User: The target is DNA mismatch repair protein MSH4 from rosids, possibly a single domain of it.

Target sequence: MEDDGRERSSFVIGLIENRAKEVGVAAFDLRLASLHLSQYIETSSSYQNTKTLLHFYDPMVIIVSPNKLAPDGMVGVSELVDRFYFAVKKVVMARSCFDDTKGAVLIKNLAAKEPSALGLDTYYKQYYLCLAAAAATIKWYFQT

Starting nanobody: EVQLVESGGGLVQAGGSLRLSCVASGISISGRTMAWYRQPPGNERDWVATIESRGTSYADSVKGRFTVSRDNAKNTLYLQMNSLEPEDTATYYCWDDLYDIWGQGTLVTVSS

Predicted complex (target, then binder):
Amino acid sequence: MEDDGRERSSFVIGLIENRAKEVGVAAFDLRLASLHLSQYIETSSSYQNTKTLLHFYDPMVIIVSPNKLAPDGMVGVSELVDRFYFAVKKVVMARSCFDDTKGAVLIKNLAAKEPSALGLDTYYKQYYLCLAAAAATIKWYFQT
Amino acid sequence: EVQLVESGGGLVQAGGSLRLSCVASGISISGRTMAWYRQPPGNERDWVATIESRGTSYADSVKGRFTVSRDNAKNTLYLQMNSLEPEDTATYYCWDDLYDIWGQGTLVTVSS
């Protein structure tokens, strides 16, 4: 039993990957209205870093882009979700929703409204995949 | 509205050098996974080089001769090509992984 006084979070997570085995993550906590951004490399086909992150956030919804058919054997995060997180609701959003330029505007607007976030928009300019994930996740949130 | 525009191609003698440019608009290239491909006349498009946030990688046929780099201030990706050989003759393309878009290409012809 994991209930030791800790409150389980109500996270919605967007995931996007590139061909260099980098994964961008935007975790939006519906209860706290907080957005957590991460970008990292998967050094193996097991996606161990992504699995660790998904275990930590325990999301209600996972948002992914459509898989590309990749002859090089690349395993997409959508297939990871189907194989290991089949009990979690998966939402597939069009690739155009994973727009890092819109994500950057979103973060910049939050920084202008929330002074404690001012340093994040400069830091995350070089981490474009988590910005793309943020754009998709927030778009989904406002559509529901 | 994301666009990639290659330039710098031309006719060059074997053993010579050439620098290709890819100017991006609508995105910042900083930290972005991007690549150069080439299509020799009458052949398939071949991977040449990749740049990502931590480093670069190259096809065996160009390793040691070609260098990919970027200038974030100019939002431009470069391919420095040294010790050119006739088999390097191709149309060279810049590619962005996230948007899966290509430039129009720039022709490199290596003579003799």

Model: Every structure and binding effect here is a computed prediction, not a measurement.

User: Numbering sequentially along each chain, the first trial changes the binder's Arg54 to Gly. How does binding fare?

Model: Predicted binding is about the same. Arg54, in CDR2, rests against the target's Ile41, whereas glycine makes no lasting contact, so that packing seems to contribute little. The starting design remains the parent sequence.

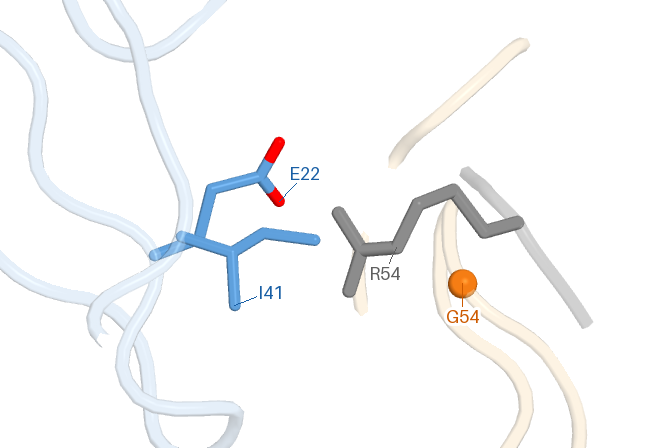
Arg54 to Gly near the target's Glu22 and Ile41, with the old side chain gray, the new residue orange and target residues blue. Only one of the repeated predictions is pictured each time, with dashes for its possible hydrogen bonds; the text goes by what most predictions agree on, which may be fewer bonds.

User: Do Ser30 to Trp and Arg32 to Met together help or harm?

Model: They harm predicted binding greatly. In CDR1, Ser30 only grazes the target's Lys125 and Gln126, but Arg32 forms a salt bridge with its Asp100 and lies against its Tyr128. The variant has no reliable pose. Neutral methionine cannot keep that bridge, a plausible cause, though the edits aren't separated.

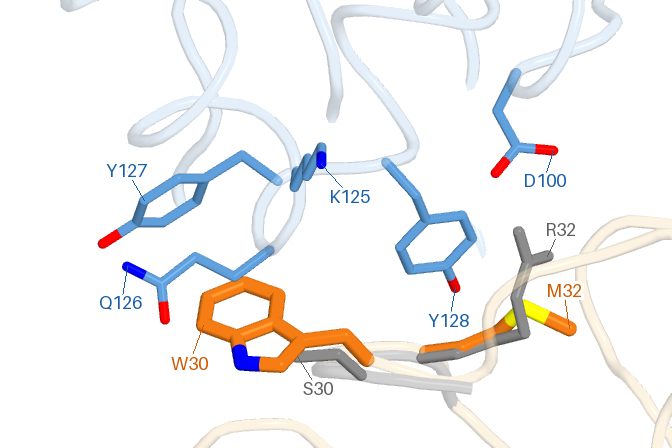
Ser30 to Trp and Arg32 to Met, overlaid on the parent's pose by the target's Asp100, Lys125, Gln126 and Tyr128.

User: Can I order Ile27 to Gly, Arg32 to Lys and Tyr99 to Pro together without losing binding?

Model: No, binding is expected to drop sharply, and the variant cannot be placed with confidence. Lysine keeps the charge at binder position 32, but proline removes the CDR3 tyrosine that hydrogen-bonds to the target's Asp99 and Asp100, and glycine may loosen CDR1. Any of them could contribute.

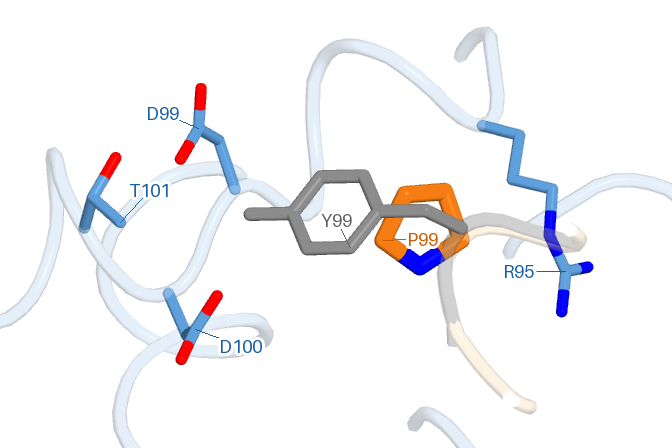
Tyr99 to Pro, overlaid on the parent's pose by the target's Asp99 and Asp100.

User: With Arg32 to Pro alone, does the binder hold on as well as before?

Model: No, it is predicted to hold on far less well, with no dependable pose. This isolates binder position 32: proline cannot form the salt bridge to the target's Asp100, and may also distort the loop.

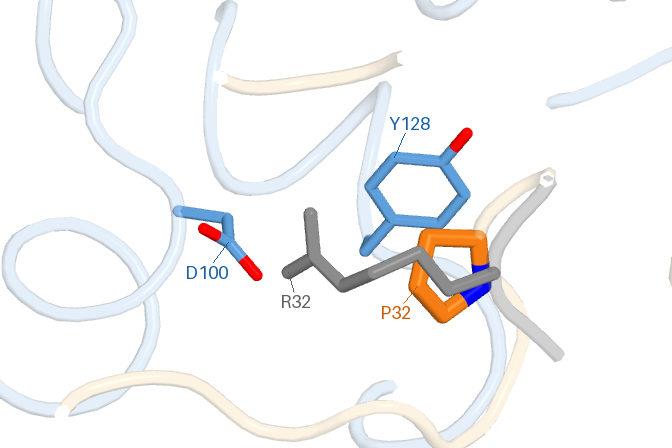
Arg32 to Pro, overlaid on the parent's pose by the target's Asp100 and Tyr128.

User: Characterise the binding outcome of Tyr99 to Arg.

Model: Greatly improved predicted binding. Where tyrosine makes hydrogen bonds to the target's Asp99 and Asp100, arginine forms salt bridges with both and a hydrogen bond to neighbouring Thr101. A positive charge appears to suit this acidic pair. This variant becomes the parent sequence.

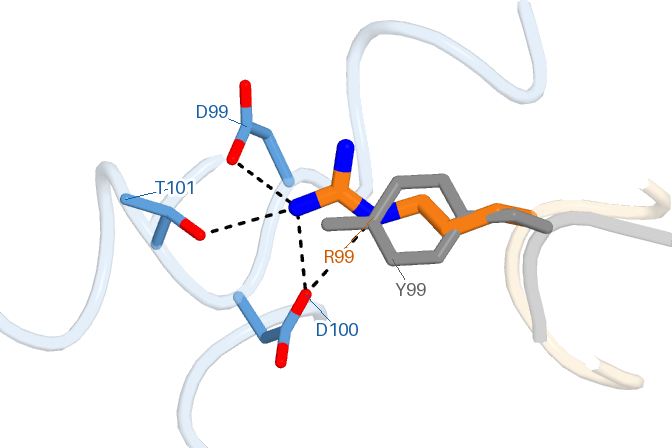
Tyr99 to Arg beside the target's Asp99, Asp100 and Thr101.

User: Tell me plainly whether Leu98 to Phe helps or harms.

Model: It harms modelled binding badly. This CDR3 leucine sits against the target's Ile16, Asp100 and Tyr128, with a backbone hydrogen bond to its Arg95. Phenylalanine adds packing against the target's Arg95, Leu129 and Ala132, but loses that bond and the Asp100 contact. Elsewhere, the binder's Ser28 and Ser30 gain contacts while its Glu52 and Asp97 lose some, suggesting that the ring shifts the binder.

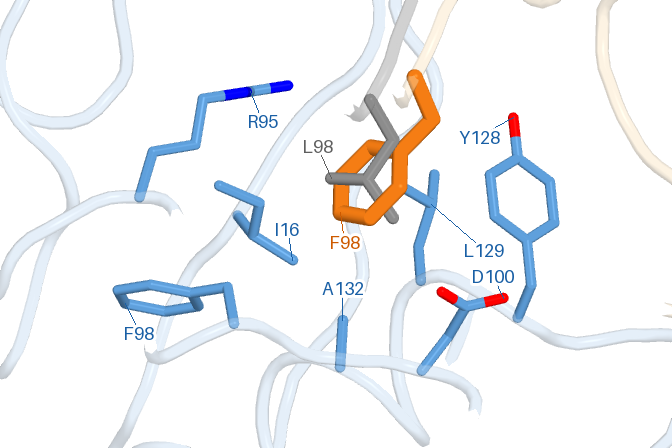
Leu98 to Phe among the target's Ile16, Arg95, Tyr128, Leu129 and Ala132.

User: Is it safe to order Arg32 to Ser with Thr33 to Asn?

Model: No, expect much weaker binding, with no trustworthy pose. Serine gives up the charge that pairs with the target's Asp100, and asparagine may disturb Thr33's hydrogen bond to the target's Asn18. Their separate effects are unknown.

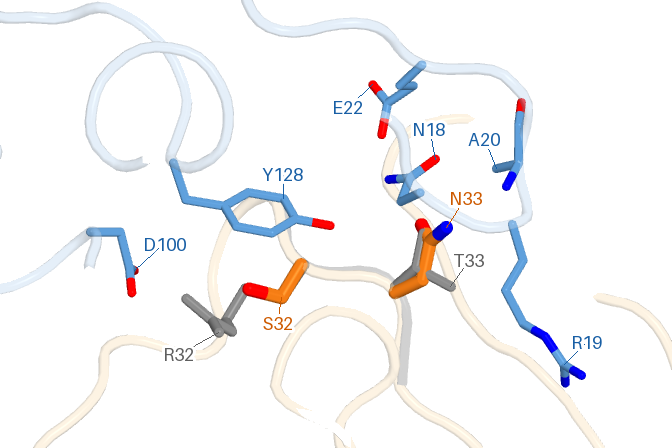
Arg32 to Ser and Thr33 to Asn, overlaid on the parent's pose by the target's Asn18, Asp100 and Tyr128.

User: Does a variant with Gly31 to Leu, Ser53 to Asp and Asp97 to Leu keep its grip?

Model: No, its predicted grip is far weaker and its placement uncertain. The binder's Ser53 hydrogen-bonds to the target's Glu22, which could repel an aspartate. Asp97 in CDR3 hydrogen-bonds to the backbone of the target's Arg19 and forms a salt bridge with its Lys68, and a leucine side chain can do neither. Bulk at binder position 31 might also interfere.

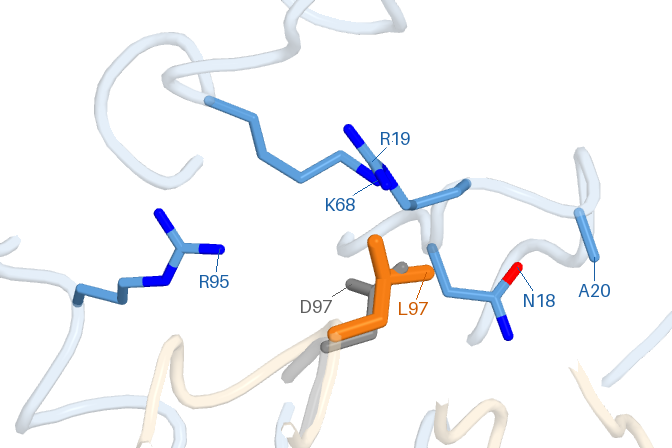
Asp97 to Leu, overlaid on the parent's pose by the target's Asn18, Arg19 and Lys68.

User: What is the outcome of Leu98 to Tyr?

Model: Severely impaired predicted binding. No convincing pose emerges, so contacts can't explain it. A larger ring with a polar hydroxyl may fit poorly where leucine meets the target's Ile16 and Tyr128.

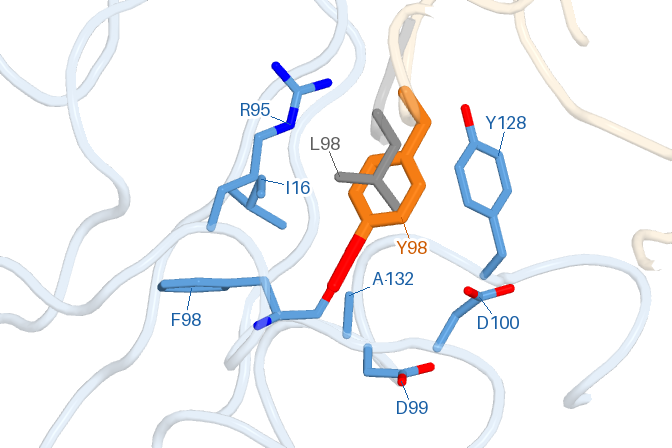
Leu98 to Tyr near the target's Ile16, Arg95 and Tyr128.

User: Does Glu52 to Phe help or harm?

Model: Neither, really, in the prediction. Both side chains lean on the target's Ala20 from CDR2, which suggests a tolerant position. The binder's Thr33 gains a hydrogen bond to the target's Glu22 without clear benefit, and the edit isn't kept.

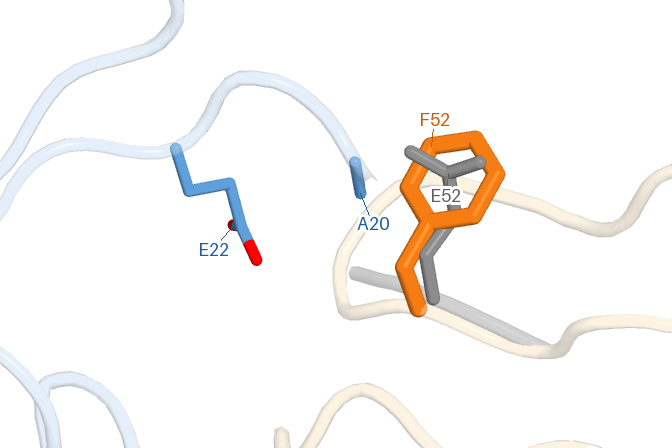
Glu52 to Phe beside the target's Ala20 and Glu22.

User: Can I order Trp95 to Leu without worrying?

Model: No, computed binding falls steeply, and no pose is dependable. Trp95 in CDR3 lies against the target's Arg19. A broad aromatic face suits an arginine, and leucine probably cannot replace it.

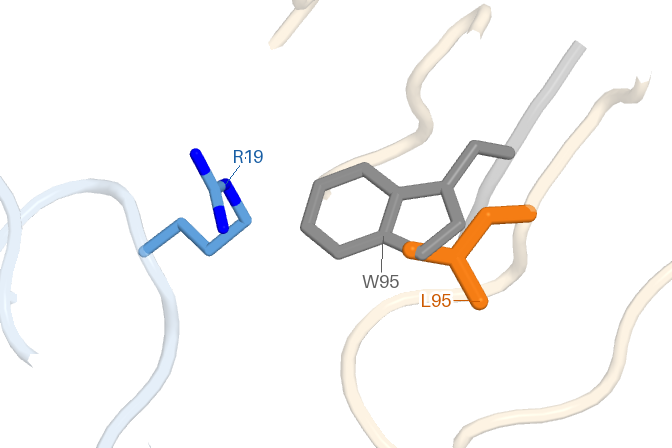
Trp95 to Leu, overlaid on the parent's pose by the target's Arg19.

User: Does the Arg54 to Phe variant still hold on as well?

Model: Yes, about as well, as modelled. Phenylalanine keeps the contact with the target's Ile41 and trades a hydrogen bond to its Ala20 backbone for packing there. Again, charge at binder position 54 seems dispensable. The parent sequence stays.

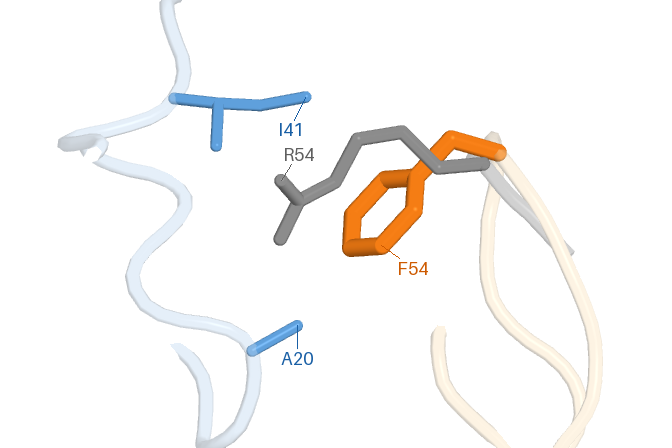
Arg54 to Phe beside the target's Ala20 and Ile41.

User: Characterise Thr33 to Val combined with Asp97 to Glu.

Model: Improved predicted binding. Valine loses threonine's hydrogen bond to the target's Asn18 but nestles against both Asn18 and Arg19. Glutamate keeps aspartate's contacts with those residues, including the bond to the Arg19 backbone, but loses the salt bridge to the target's Lys68. Better packing may outweigh these losses, though neither edit can take sole credit. Both enter the parent sequence.

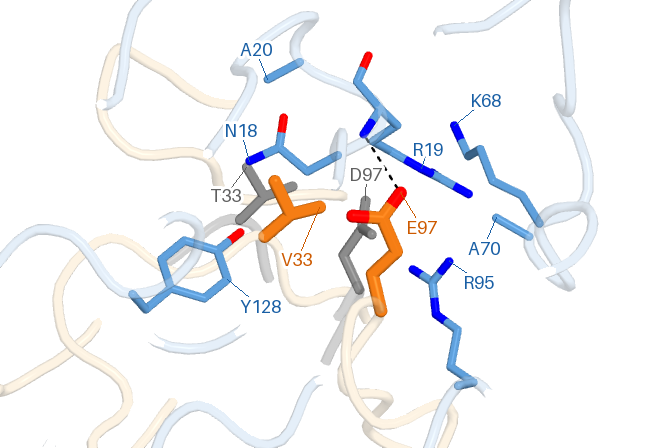
Thr33 to Val and Asp97 to Glu near the target's Asn18, Arg19 and Lys68.

User: Do Ser30 to Trp, Arg54 to Ile and Leu98 to Phe together help or harm?

Model: They help predicted binding. Trp30 lies against the target's Lys125 and Gln126, where serine has no stable contact, and Ile54 still meets its Ile41. The binder's Phe98 fits against the target's Ile16, Arg95, Tyr128, Leu129 and Ala132, this time keeping the backbone bond to Arg95, while the binder's Val33 loses its backbone bond to Tyr128. Since phenylalanine alone fares badly in the earlier parent, its effect may depend on the surrounding residues. All three edits are carried forward.

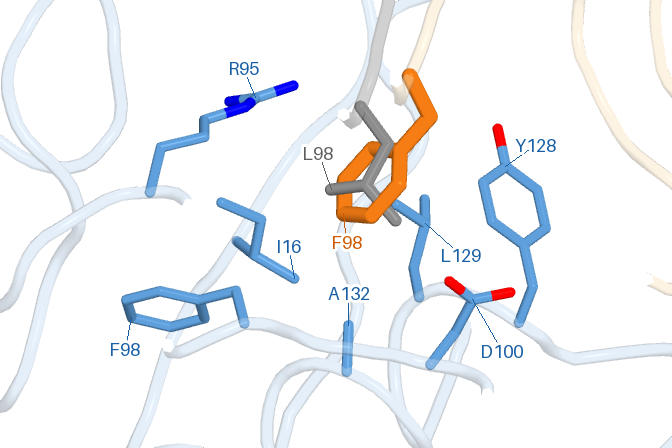
Leu98 to Phe among the target's Ile16, Arg95, Tyr128, Leu129 and Ala132.

User: Can I order Ile27 to Arg without losing binding?

Model: No, binding is expected to drop. Ile27 in CDR1 only brushes the target's Asp100 and Thr101. Arginine presses on both and forms a salt bridge with Asp100, but the binder's Gly26 loses its backbone hydrogen bond to Thr101. With the binder's Arg32 and Arg99 already at that aspartate, another arginine may crowd the site.

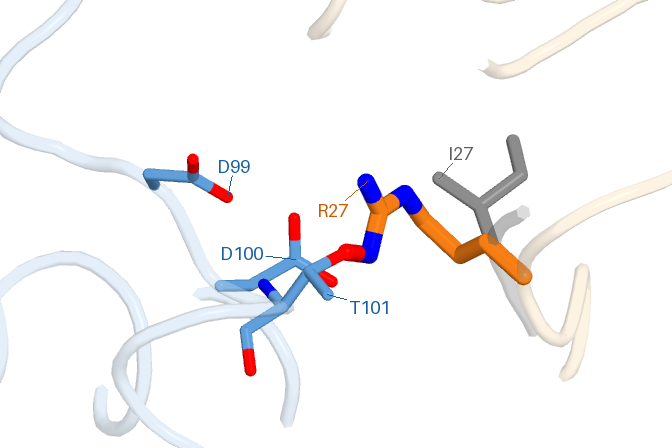
Ile27 to Arg beside the target's Asp99, Asp100 and Thr101.

User: Does the Ser28 to Asp variant hold on as well as before?

Model: Yes, its predicted hold is about the same. This CDR1 serine just skims the target's Lys125. Aspartate makes firmer contact but no salt bridge, which may be why little changes. The edit isn't kept.

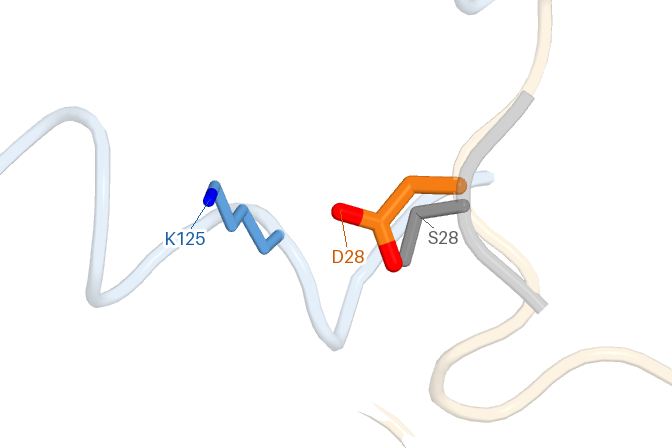
Ser28 to Asp beside the target's Lys125.

User: How does Ser53 to Tyr affect binding?

Model: It impairs predicted binding. Tyrosine gives up serine's hydrogen bond to the target's Glu22 for packing and hydrogen bonds with its Gln126 and Tyr127, and the binder's Ile54 leaves the target's Ile41. The new contacts apparently don't repay those losses, so the parent sequence stands.

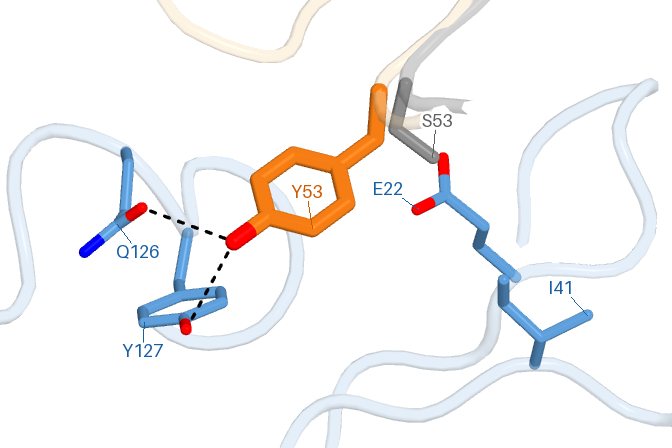
Ser53 to Tyr near the target's Glu22, Ile41, Gln126 and Tyr127.

User: Which design is best overall?

Model: The one carrying Ser30 to Trp, Thr33 to Val, Arg54 to Ile, Asp97 to Glu, Leu98 to Phe and Tyr99 to Arg. It is predicted to bind far better than the start, with a confidently modelled interface.

Final sequence: EVQLVESGGGLVQAGGSLRLSCVASGISIWGRVMAWYRQPPGNERDWVATIESIGTSYADSVKGRFTVSRDNAKNTLYLQMNSLEPEDTATYYCWDEFRDIWGQGTLVTVSS

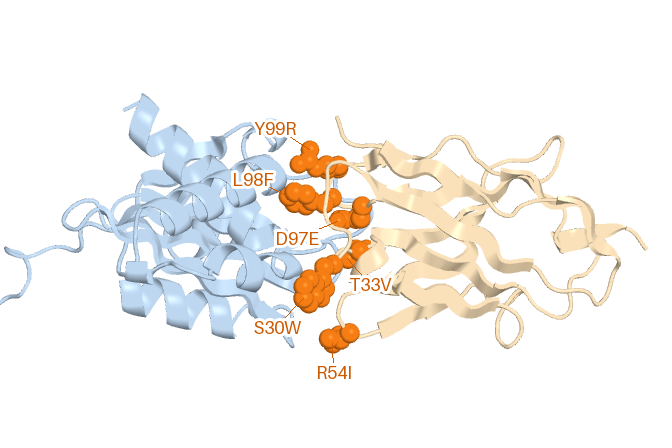
The final complex, with the target pale blue, the binder pale orange and side chains that differ from the start as orange spheres.

User: What does this target want from a binder?

Model: The predictions favor arginines at binder positions 32 and 99, facing the target's acidic patch at Asp99 and Asp100. Around the target's Asn18 and Arg19, they favor the binder's Trp95 and, as a pair, Val33 and Glu97. Small, polar Ser53 suits the target's Glu22. Binder position 98 does best with a hydrophobic residue that keeps the backbone bond to the target's Arg95: leucine, or phenylalanine alongside the other final edits, including Trp30 and Ile54. Binder positions 28, 52 and 54 tolerate the edits tried.

The predictions argue against replacing the binder's Arg32 or Trp95, placing tyrosine at its position 53 or 98, or adding arginine at 27. Extra contacts can leave predicted binding weaker when they displace existing ones.